# Mutating a minibinder against a YagK/YfjJ domain protein

The target is a YagK/YfjJ domain-containing protein from Gammaproteobacteria.

Target sequence: MIKSSCINLNNQQLDINVTAKQGCYVEILEQTKSQLDAMLSHHSRVIVIRLDLHVNHYEDKNTLLSKFIRKLRKRLCRQYDLKRVGFIWVREIEKAKQQHYHLAIMLNANKVSHPANVYSLIDDIWMGWGQPKPFRPEYGYYKLTRTDTETYQEAFMRLSYMAKQRGKGYKAKQANDFSASRLKPP

Starting binder sequence: QEEEEEEEELEELRDDVLFRIWRAARRTKTPRMIRFYERAKREINAGSLTKEELYALAREAARLQ

A model of the two together, with the target as the first chain:
């Protein structure tokens, strides 16, 4: 758990969205950076897309979300001819309510130029399963390059709130509070 | 239960407002905006701001850009 307003990851100083009451889990920040960097190592341009998923019924595992990630990946790869999809999600629960998920998706921006059709595809899948409409936050996507360090920092700052302590731990003992793609550099 | 929902919404607003002010300071890089961010961060972290006061901070950041 880190409560500083910045973190050093692989010799890179990054500002993070920390408040006095809520620190960030270092492992989540590390996985976020790892997957962003892995995507940028494969692609000169990467689009990062943030959204929230809500469910109609509580589960103490993440079965529905895992199924969704598999389906979404297949659909995106087919529609955009992608070789890989980066992601990270976190599970939160708001006291005695259903779990919800913050999700970040990372795609080759040389093939995906704008998030609109990605959001529409997500809506089609999630709502098609009878779930509430996914939420699209303001400042919800970023186009990264290998050299634009300011946009990278802004994206990381925006993503860092996913790592906050708030709402984590309300799950089955074996289930995860978060998961990420396992992409490696070439 | 309504108090819990309101507090959770307020926490999300704090995160969002802090991000917006941080972004403004980062983009402008002026001493005035950096000092505003540091002050706003302290006020937000104190935990006593209302929704309207949080919105006011975001609007002031926009005006200072």
């Amino acid at each position: 758990m880190i409560k500083s307003s910045c973190i050093n990851l692989n010799n890179q100083q990054l500002d993070i969205n920390v408040t006095a009451k809520q620190g960030c889990y270092v492992e989540i920040l590390e996985q976020t950076k790892s997957q962003l960097d892995a995507m940028l190592s494969h692609h000169s341009r990467v689009i990062v897309i943030r959204l929230d998923l809500h469910v109609n019924h509580y589960e103490d595992k993440n079965t529905l979300l895992s199924k969704f990630i598999r389906k979404l990946r297949k659909r995106l790869c087919r529609q955009y001819d992608l070789k890989r999809v980066g992601f990270i999600w976190v599970r939160e629960i708001e006291k005695a309510k259903q779990q919800h998920y913050h999700l970040a998706i990372m795609l080759n921006a040389n093939k995906v130029s704008h998030p609109a059709n990605v959001y529409s595809l997500i809506d089609d899948i999630w709502m098609g399963w009878g779930q509430p409409k996914p939420f699209r936050p303001e400042y919800g996507y970023y186009k990264l390059t290998r050299t634009d360090t300011e946009t990278y920092q802004e994206a990381f700052m925006r993503l860092s709130y996913m790592a906050k302590q708030r709402g984590k731990g309300y799950k089955a003992k074996q289930a995860n509070d978060f998961s990420a793609s396992r992409l490696k550099p070439p | 239960q309504e108090e819990e929902e309101e507090e959770e919404e307020l926490e999300e607003l704090r995160d969002d407002v802090l991000f917006r002010i941080w972004r403004a300071a980062r983009r402008t890089k002026t001493p005035r905006m950096i000092r505003f961010y540091e002050r706003a961060k302290r006020e937000i972290n104190a935990g006593s701001l209302t929704k309207e006061e949080l919105y006011a901070l975001a609007r002031e950041a926009a005006r200072l850009q």

Every structure and every change in binding reported here is predicted, not measured.

## Round 1

The mutations under evaluation are W22→N and R27→H, and the resulting binder is predicted to hold the target far more loosely than the starting design, the initial reference. On the binder's first helix, W22 lies against target D15, Q153, E154 and M157 and hydrogen-bonds to that D15, while R27 forms a salt bridge with target E154. The variant cannot be placed reliably. Losing the broad indole ring, the positive charge or both may be responsible.

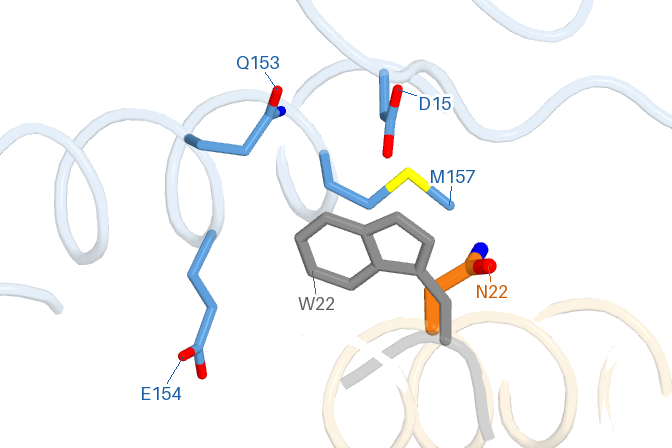
W22→N laid onto the reference pose, with the old side chain gray, the new one orange, and target D15, Q153, E154 and M157 blue. Each close-up shows one of several predicted models, with close polar atoms joined by dashes; a bond that most other predictions lack is treated as absent in the text.

## Round 2

When D15→Q and W22→L are introduced into the reference, predicted binding declines sharply. The binder's own D15 forms salt bridges with target K164 and R166 and a backbone hydrogen bond with target N17. No dependable pose emerges for the variant. Glutamine lacks the charge for those bridges, and leucine has neither tryptophan's breadth nor its hydrogen-bond donor, so either mutation could be costly. Both are dropped.

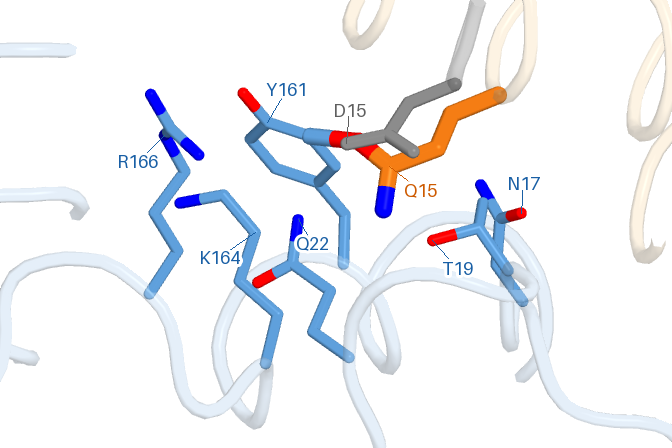
Binder D15→Q beside target N17, T19, Q22, Y161, K164 and R166.

## Round 3

Relative to the reference, D15→E and Y37→F make the design a better predicted binder. Binder E15 keeps the aspartate's links to target N17, K164 and R166 and now also rests against target Y161. The extra methylene plausibly adds reach while preserving a charge that suits this basic patch. Binder position 37, on the second helix, makes no lasting target contact as either residue.

Elsewhere, binder E7 and E11 engage target K21, E11 hydrogen-bonds to target T19, and binder E8 leaves the like-charged target E94. The credit cannot be divided, and both mutations enter the reference.

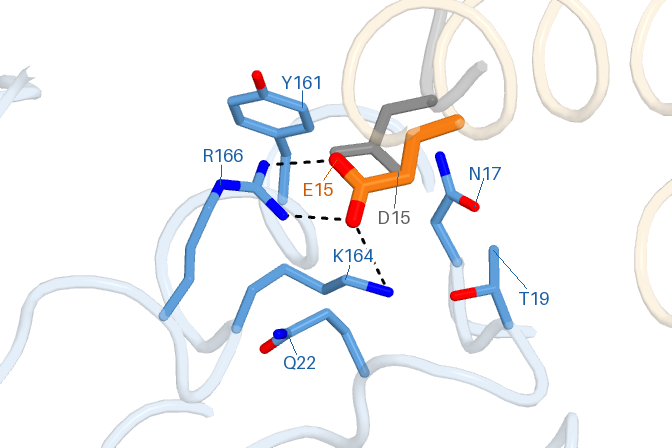
Binder D15→E among target N17, T19, Q22, Y161, K164 and R166.

## Round 4

Once E15→D, F19→Y and K29→G are introduced, the modelled interaction weakens. Binder D15 retains the glutamate's partners. Y19 keeps the phenylalanine's packing against target Y139, M157 and R158, adding hydrogen bonds to target Y142 and the E154 backbone. In the binder's loop, G29 gives up a glancing contact with target E150.

Binder E11 also slips off target K21 and Q22, but the contacts point to no clear cause. The reference stands.

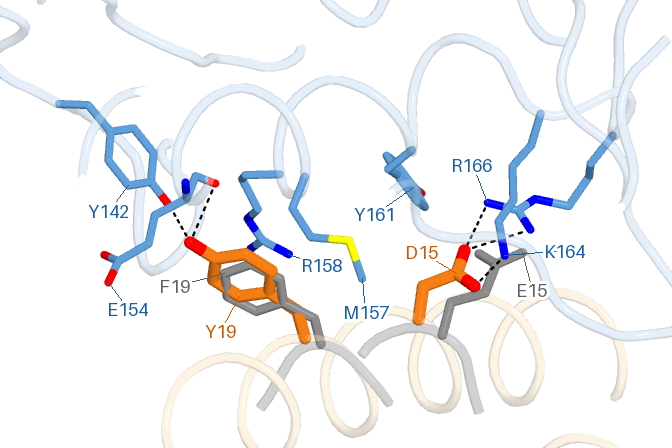
E15→D and F19→Y with target Y142, E154, M157, R158, Y161, K164 and R166.

## Round 5

The short version for E12→A and R20→W: predicted binding is much worse. Binder E12 only grazes target Y161 and R166, and alanine has no persistent partner. W20 still meets target Y139 but loses the arginine's salt bridge to target E138.

Binder E11 also parts from target K21 and Q22, and binder E15 loses its bridge to target K164. A bulky ring at position 20 may unsettle the helix, although its effect is not isolated. Neither mutation is kept.

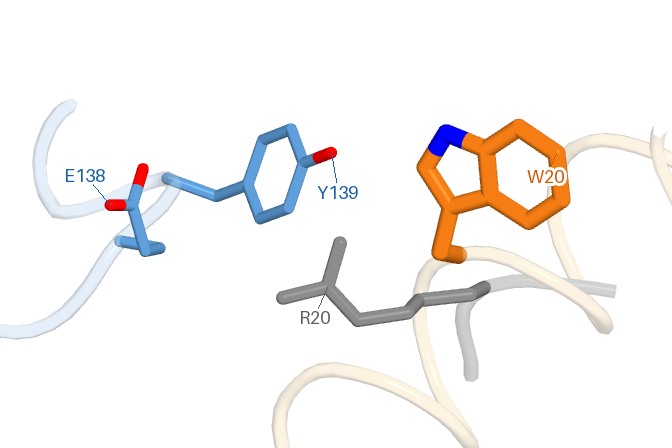
R20→W next to target E138 and Y139.

## Round 6

Summed up in a word, the prediction for E12→H, R20→A and E38→N is "better". Binder H12 settles against target F135, A20 still touches target Y139 without the bridge to E138, and position 38 remains without a stable target contact.

The binder shifts: its E4 meets target A96, and its E8 and E11 hydrogen-bond to target H54 and Y161 respectively. The links from E7 and E11 to the target's T19/K21 patch disappear. A ring at 12 and less bulk at 20 may favor this new seating. All three mutations join the reference.

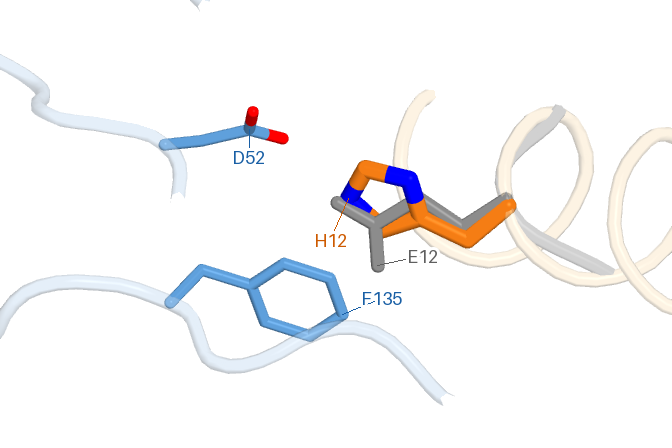
E12→H near target D52 and F135, with the old binder laid onto the new pose.

## Round 7

It is F19→E, W22→F and R23→V that are evaluated here, and the result is a far looser predicted binder than the reference. Binder F19 sits among target Y139, Y142, E154, M157 and R158, W22 covers the adjoining patch, and R23 lies along target Y139 and E154.

The variant finds no convincing pose and is discarded. Glutamate would put a charge into largely nonpolar packing, phenylalanine cannot hydrogen-bond to target D15 as the indole does, and valine has little reach. Any of these could contribute.

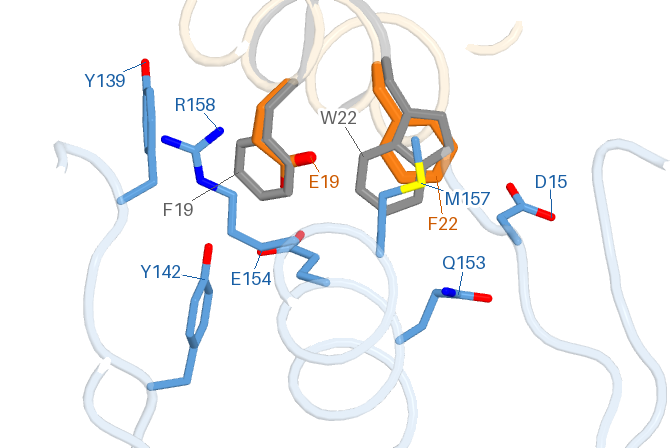
W22→F and F19→E laid onto the reference pose, with target D15, Y139, Y142, Q153, E154, M157 and R158.

## Round 8

When E11→F, F19→M and A20→E go into the reference, computed binding holds roughly steady. Binder position 11 trades a hydrogen bond to target Y161 and a salt bridge to R166 for packing against target H102, Y161 and K164. M19 keeps target E154, M157 and R158 but loses Y139 and Y142, and E20 also lets go of Y139.

The pose moves, bringing binder E7 against target E94 and costing binder E15 its polar links to target N17, R158 and K164. New aromatic packing may offset these losses. The reference is unchanged.

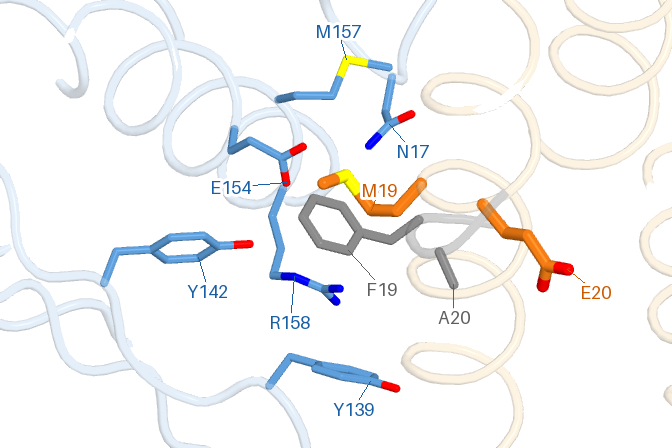
F19→M and A20→E with target N17, Y139, Y142, E154, M157 and R158.

## Round 9

Compared with the reference, Q1→N and N45→D give a better binder in the prediction. Binder position 1 has no regular target partner before or after, and D45 leans on target T19 just as asparagine does. The contacts do not explain the gain. Both mutations are carried into the new reference.

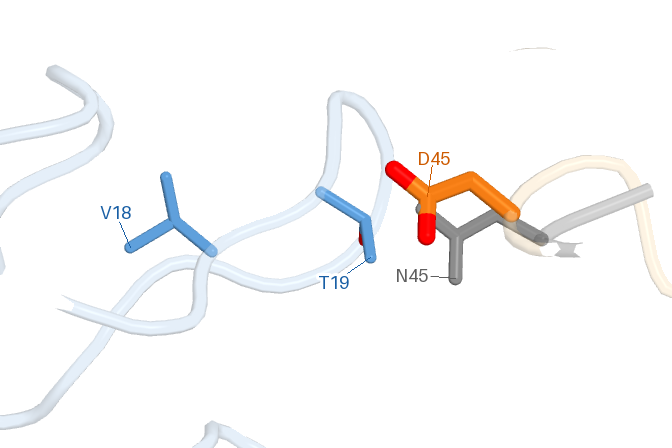
N45→D beside target V18 and T19.

## Round 10

Once H12→R and F19→Y are in place, the predicted interaction persists at about the same strength. Binder R12 lies against target F135 as histidine does, so that contact does not seem to require a ring. Y19 preserves the phenylalanine's packing and adds hydrogen bonds to target Y142 and the E154 backbone. These may merely repay the cost of stripping water from the hydroxyl. Neither mutation is adopted.

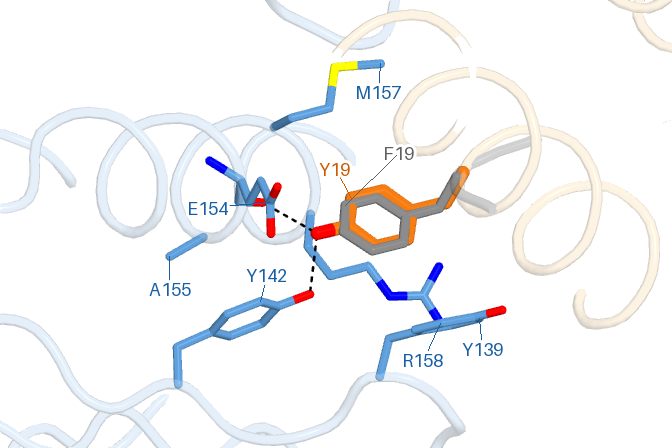
F19→Y among target Y139, Y142, E154, A155, M157 and R158.

## Round 11

The short version for E4→G and F19→Y: little change in predicted binding. Glycine removes binder E4's contact with target A96. Y19 again hydrogen-bonds to target Y142 and the E154 backbone, though it no longer packs against Y142. Taken with round 10, this suggests that tyrosine is tolerated without clear benefit and that the A96 contact matters little. The reference stays.

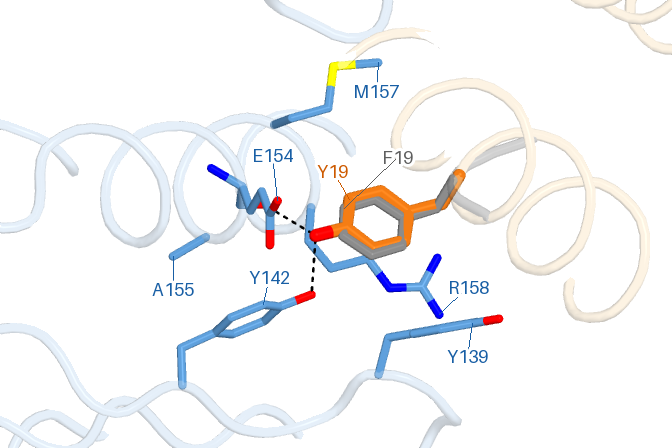
F19→Y with target Y139, Y142, E154, A155, M157 and R158 around it.

## Round 12

In a word, the computed outcome of D16→H, F19→Y and G47→R is "worse", and by a wide margin. Binder D16 touches target E138 and forms a salt bridge with target R158. Histidine hydrogen-bonds to E138 and reaches target Y139 but forfeits the bridge. Y19 makes its usual hydrogen bonds, and binder loop position 47 has no consistent partner either way.

Binder E15 swaps its salt bridge from target K164 to R158, and binder R23 gains one with target E154. Since tyrosine appears tolerated, suspicion falls on the other two mutations. All three are set aside.

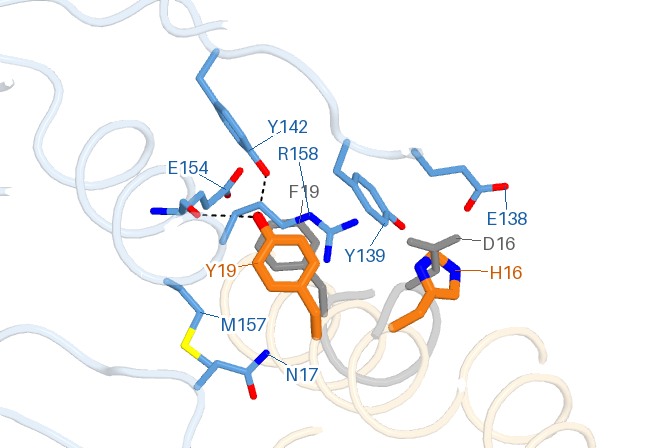
F19→Y and D16→H with target N17, E138, Y139, Y142, E154, M157 and R158.

## Round 13

The pair being evaluated is I34→E and N38→E, and the resulting binder is predicted to be about as tight as the reference. Both positions lie on the binder's second helix and lack sustained target contact before or after, which probably explains why the added charge is tolerated. The reference is retained.

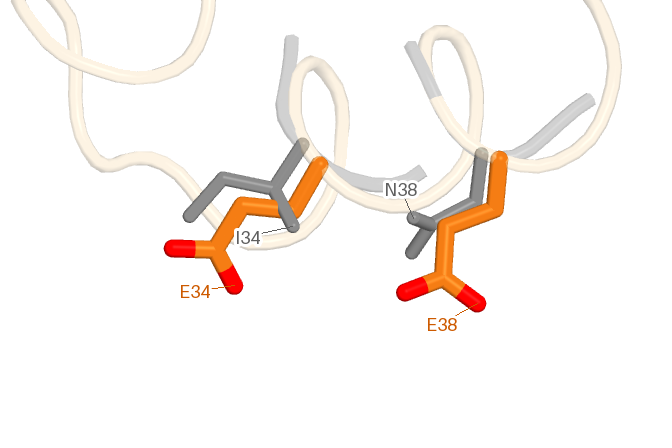
I34→E and N38→E, with no target residue near enough to draw.

## Round 14

When H12→L and W22→R are introduced into the reference, modelled binding falls steeply. The variant has no trustworthy pose, so the fate of binder position 12's contact with target F135 is unknown. Arginine at 22 might seem suited to target D15 and E154, but it cannot reproduce the indole's broad packing across target Q153 and M157. Losing W22 is the likelier cause, given rounds 1, 2 and 7, though it is never mutated alone. Neither mutation is kept.

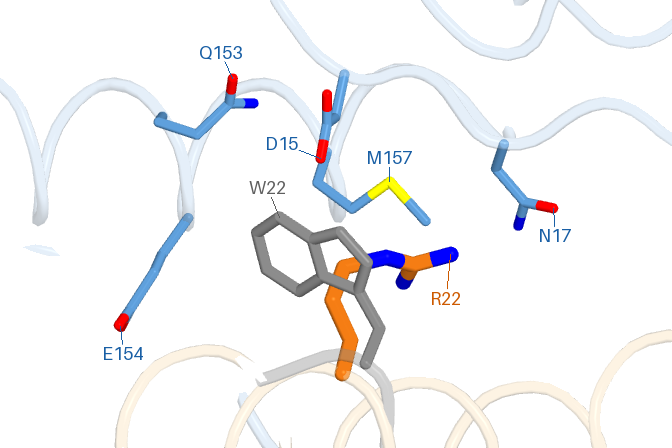
W22→R laid onto the reference pose, beside target D15, N17, Q153, E154 and M157.

## Round 15

Relative to the reference, D16→H, L18→A and G47→R make a far poorer predicted binder. Binder H16 again exchanges the bridge to target R158 for contacts with target E138 and Y139. A18 loses a faint touch on target N17, and R47 now presses against target R166, a like charge.

Binder H12 and E15 find new partners in target D52 and R50 respectively, but E15 loses polar links to target N17, R158 and K164. As in round 12, making the binder less acidic near a basic surface is a plausible cause, but D16→H and G47→R are never separated. The reference stands.

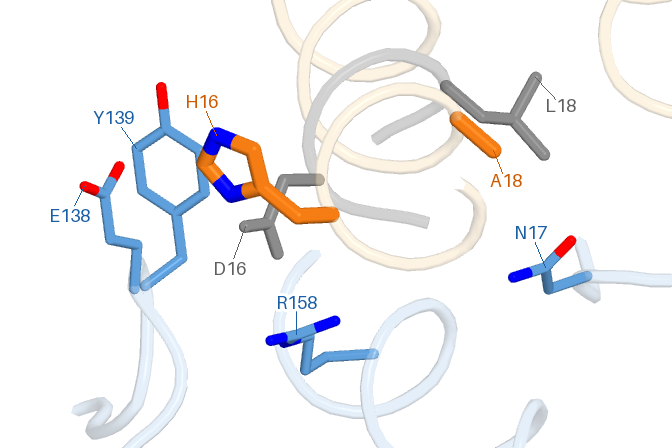
D16→H and L18→A with target N17, E138, Y139 and R158.

## The final design

The best design is the reference from round 9, carrying Q1→N, E12→H, D15→E, R20→A, Y37→F, E38→N and N45→D. It is predicted to bind far better than the start, and its interface is modelled with confidence.

Final binder sequence: NEEEEEEEELEHLREDVLFAIWRAARRTKTPRMIRFFNRAKREIDAGSLTKEELYALAREAARLQ

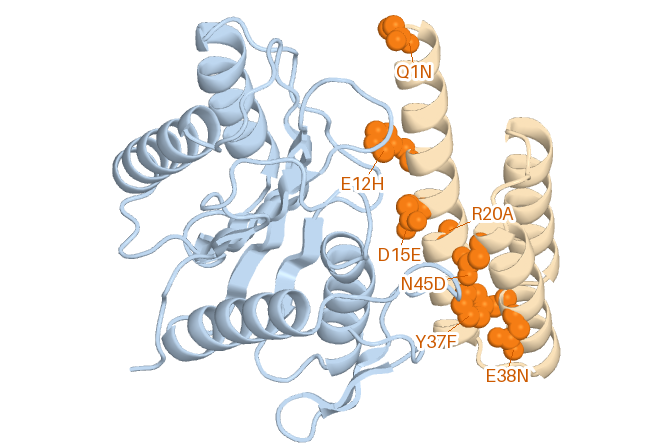
The whole final complex, with the target pale blue, the binder pale orange, and side chains that differ from the start as orange spheres.

## What this target wants

The predictions favor a first helix with an aromatic center. Binder W22 covers target Q153, E154 and M157 while hydrogen-bonding to target D15, and phenylalanine or tyrosine at 19 fits among target Y139, M157 and R158.

Complementary charges flank this center. Acidic binder E11, E15 and D16 pair with target R166, K164 and R158 respectively, and glutamate at 15 accompanies better predictions than aspartate. On the other side, binder R26 pairs with target D15 and E150, and R27 with target E154. The favored designs also have histidine or arginine at 12 against target F135, with a small residue at 20. Positions 34 and 38 appear permissive.

The predictions argue against replacing W22, and more tentatively against a charge at 19, a bulky aromatic at 20, removing the acid at 15 or 16, or placing arginine at 47. Each of these cautions is inferred from mutations made in combination.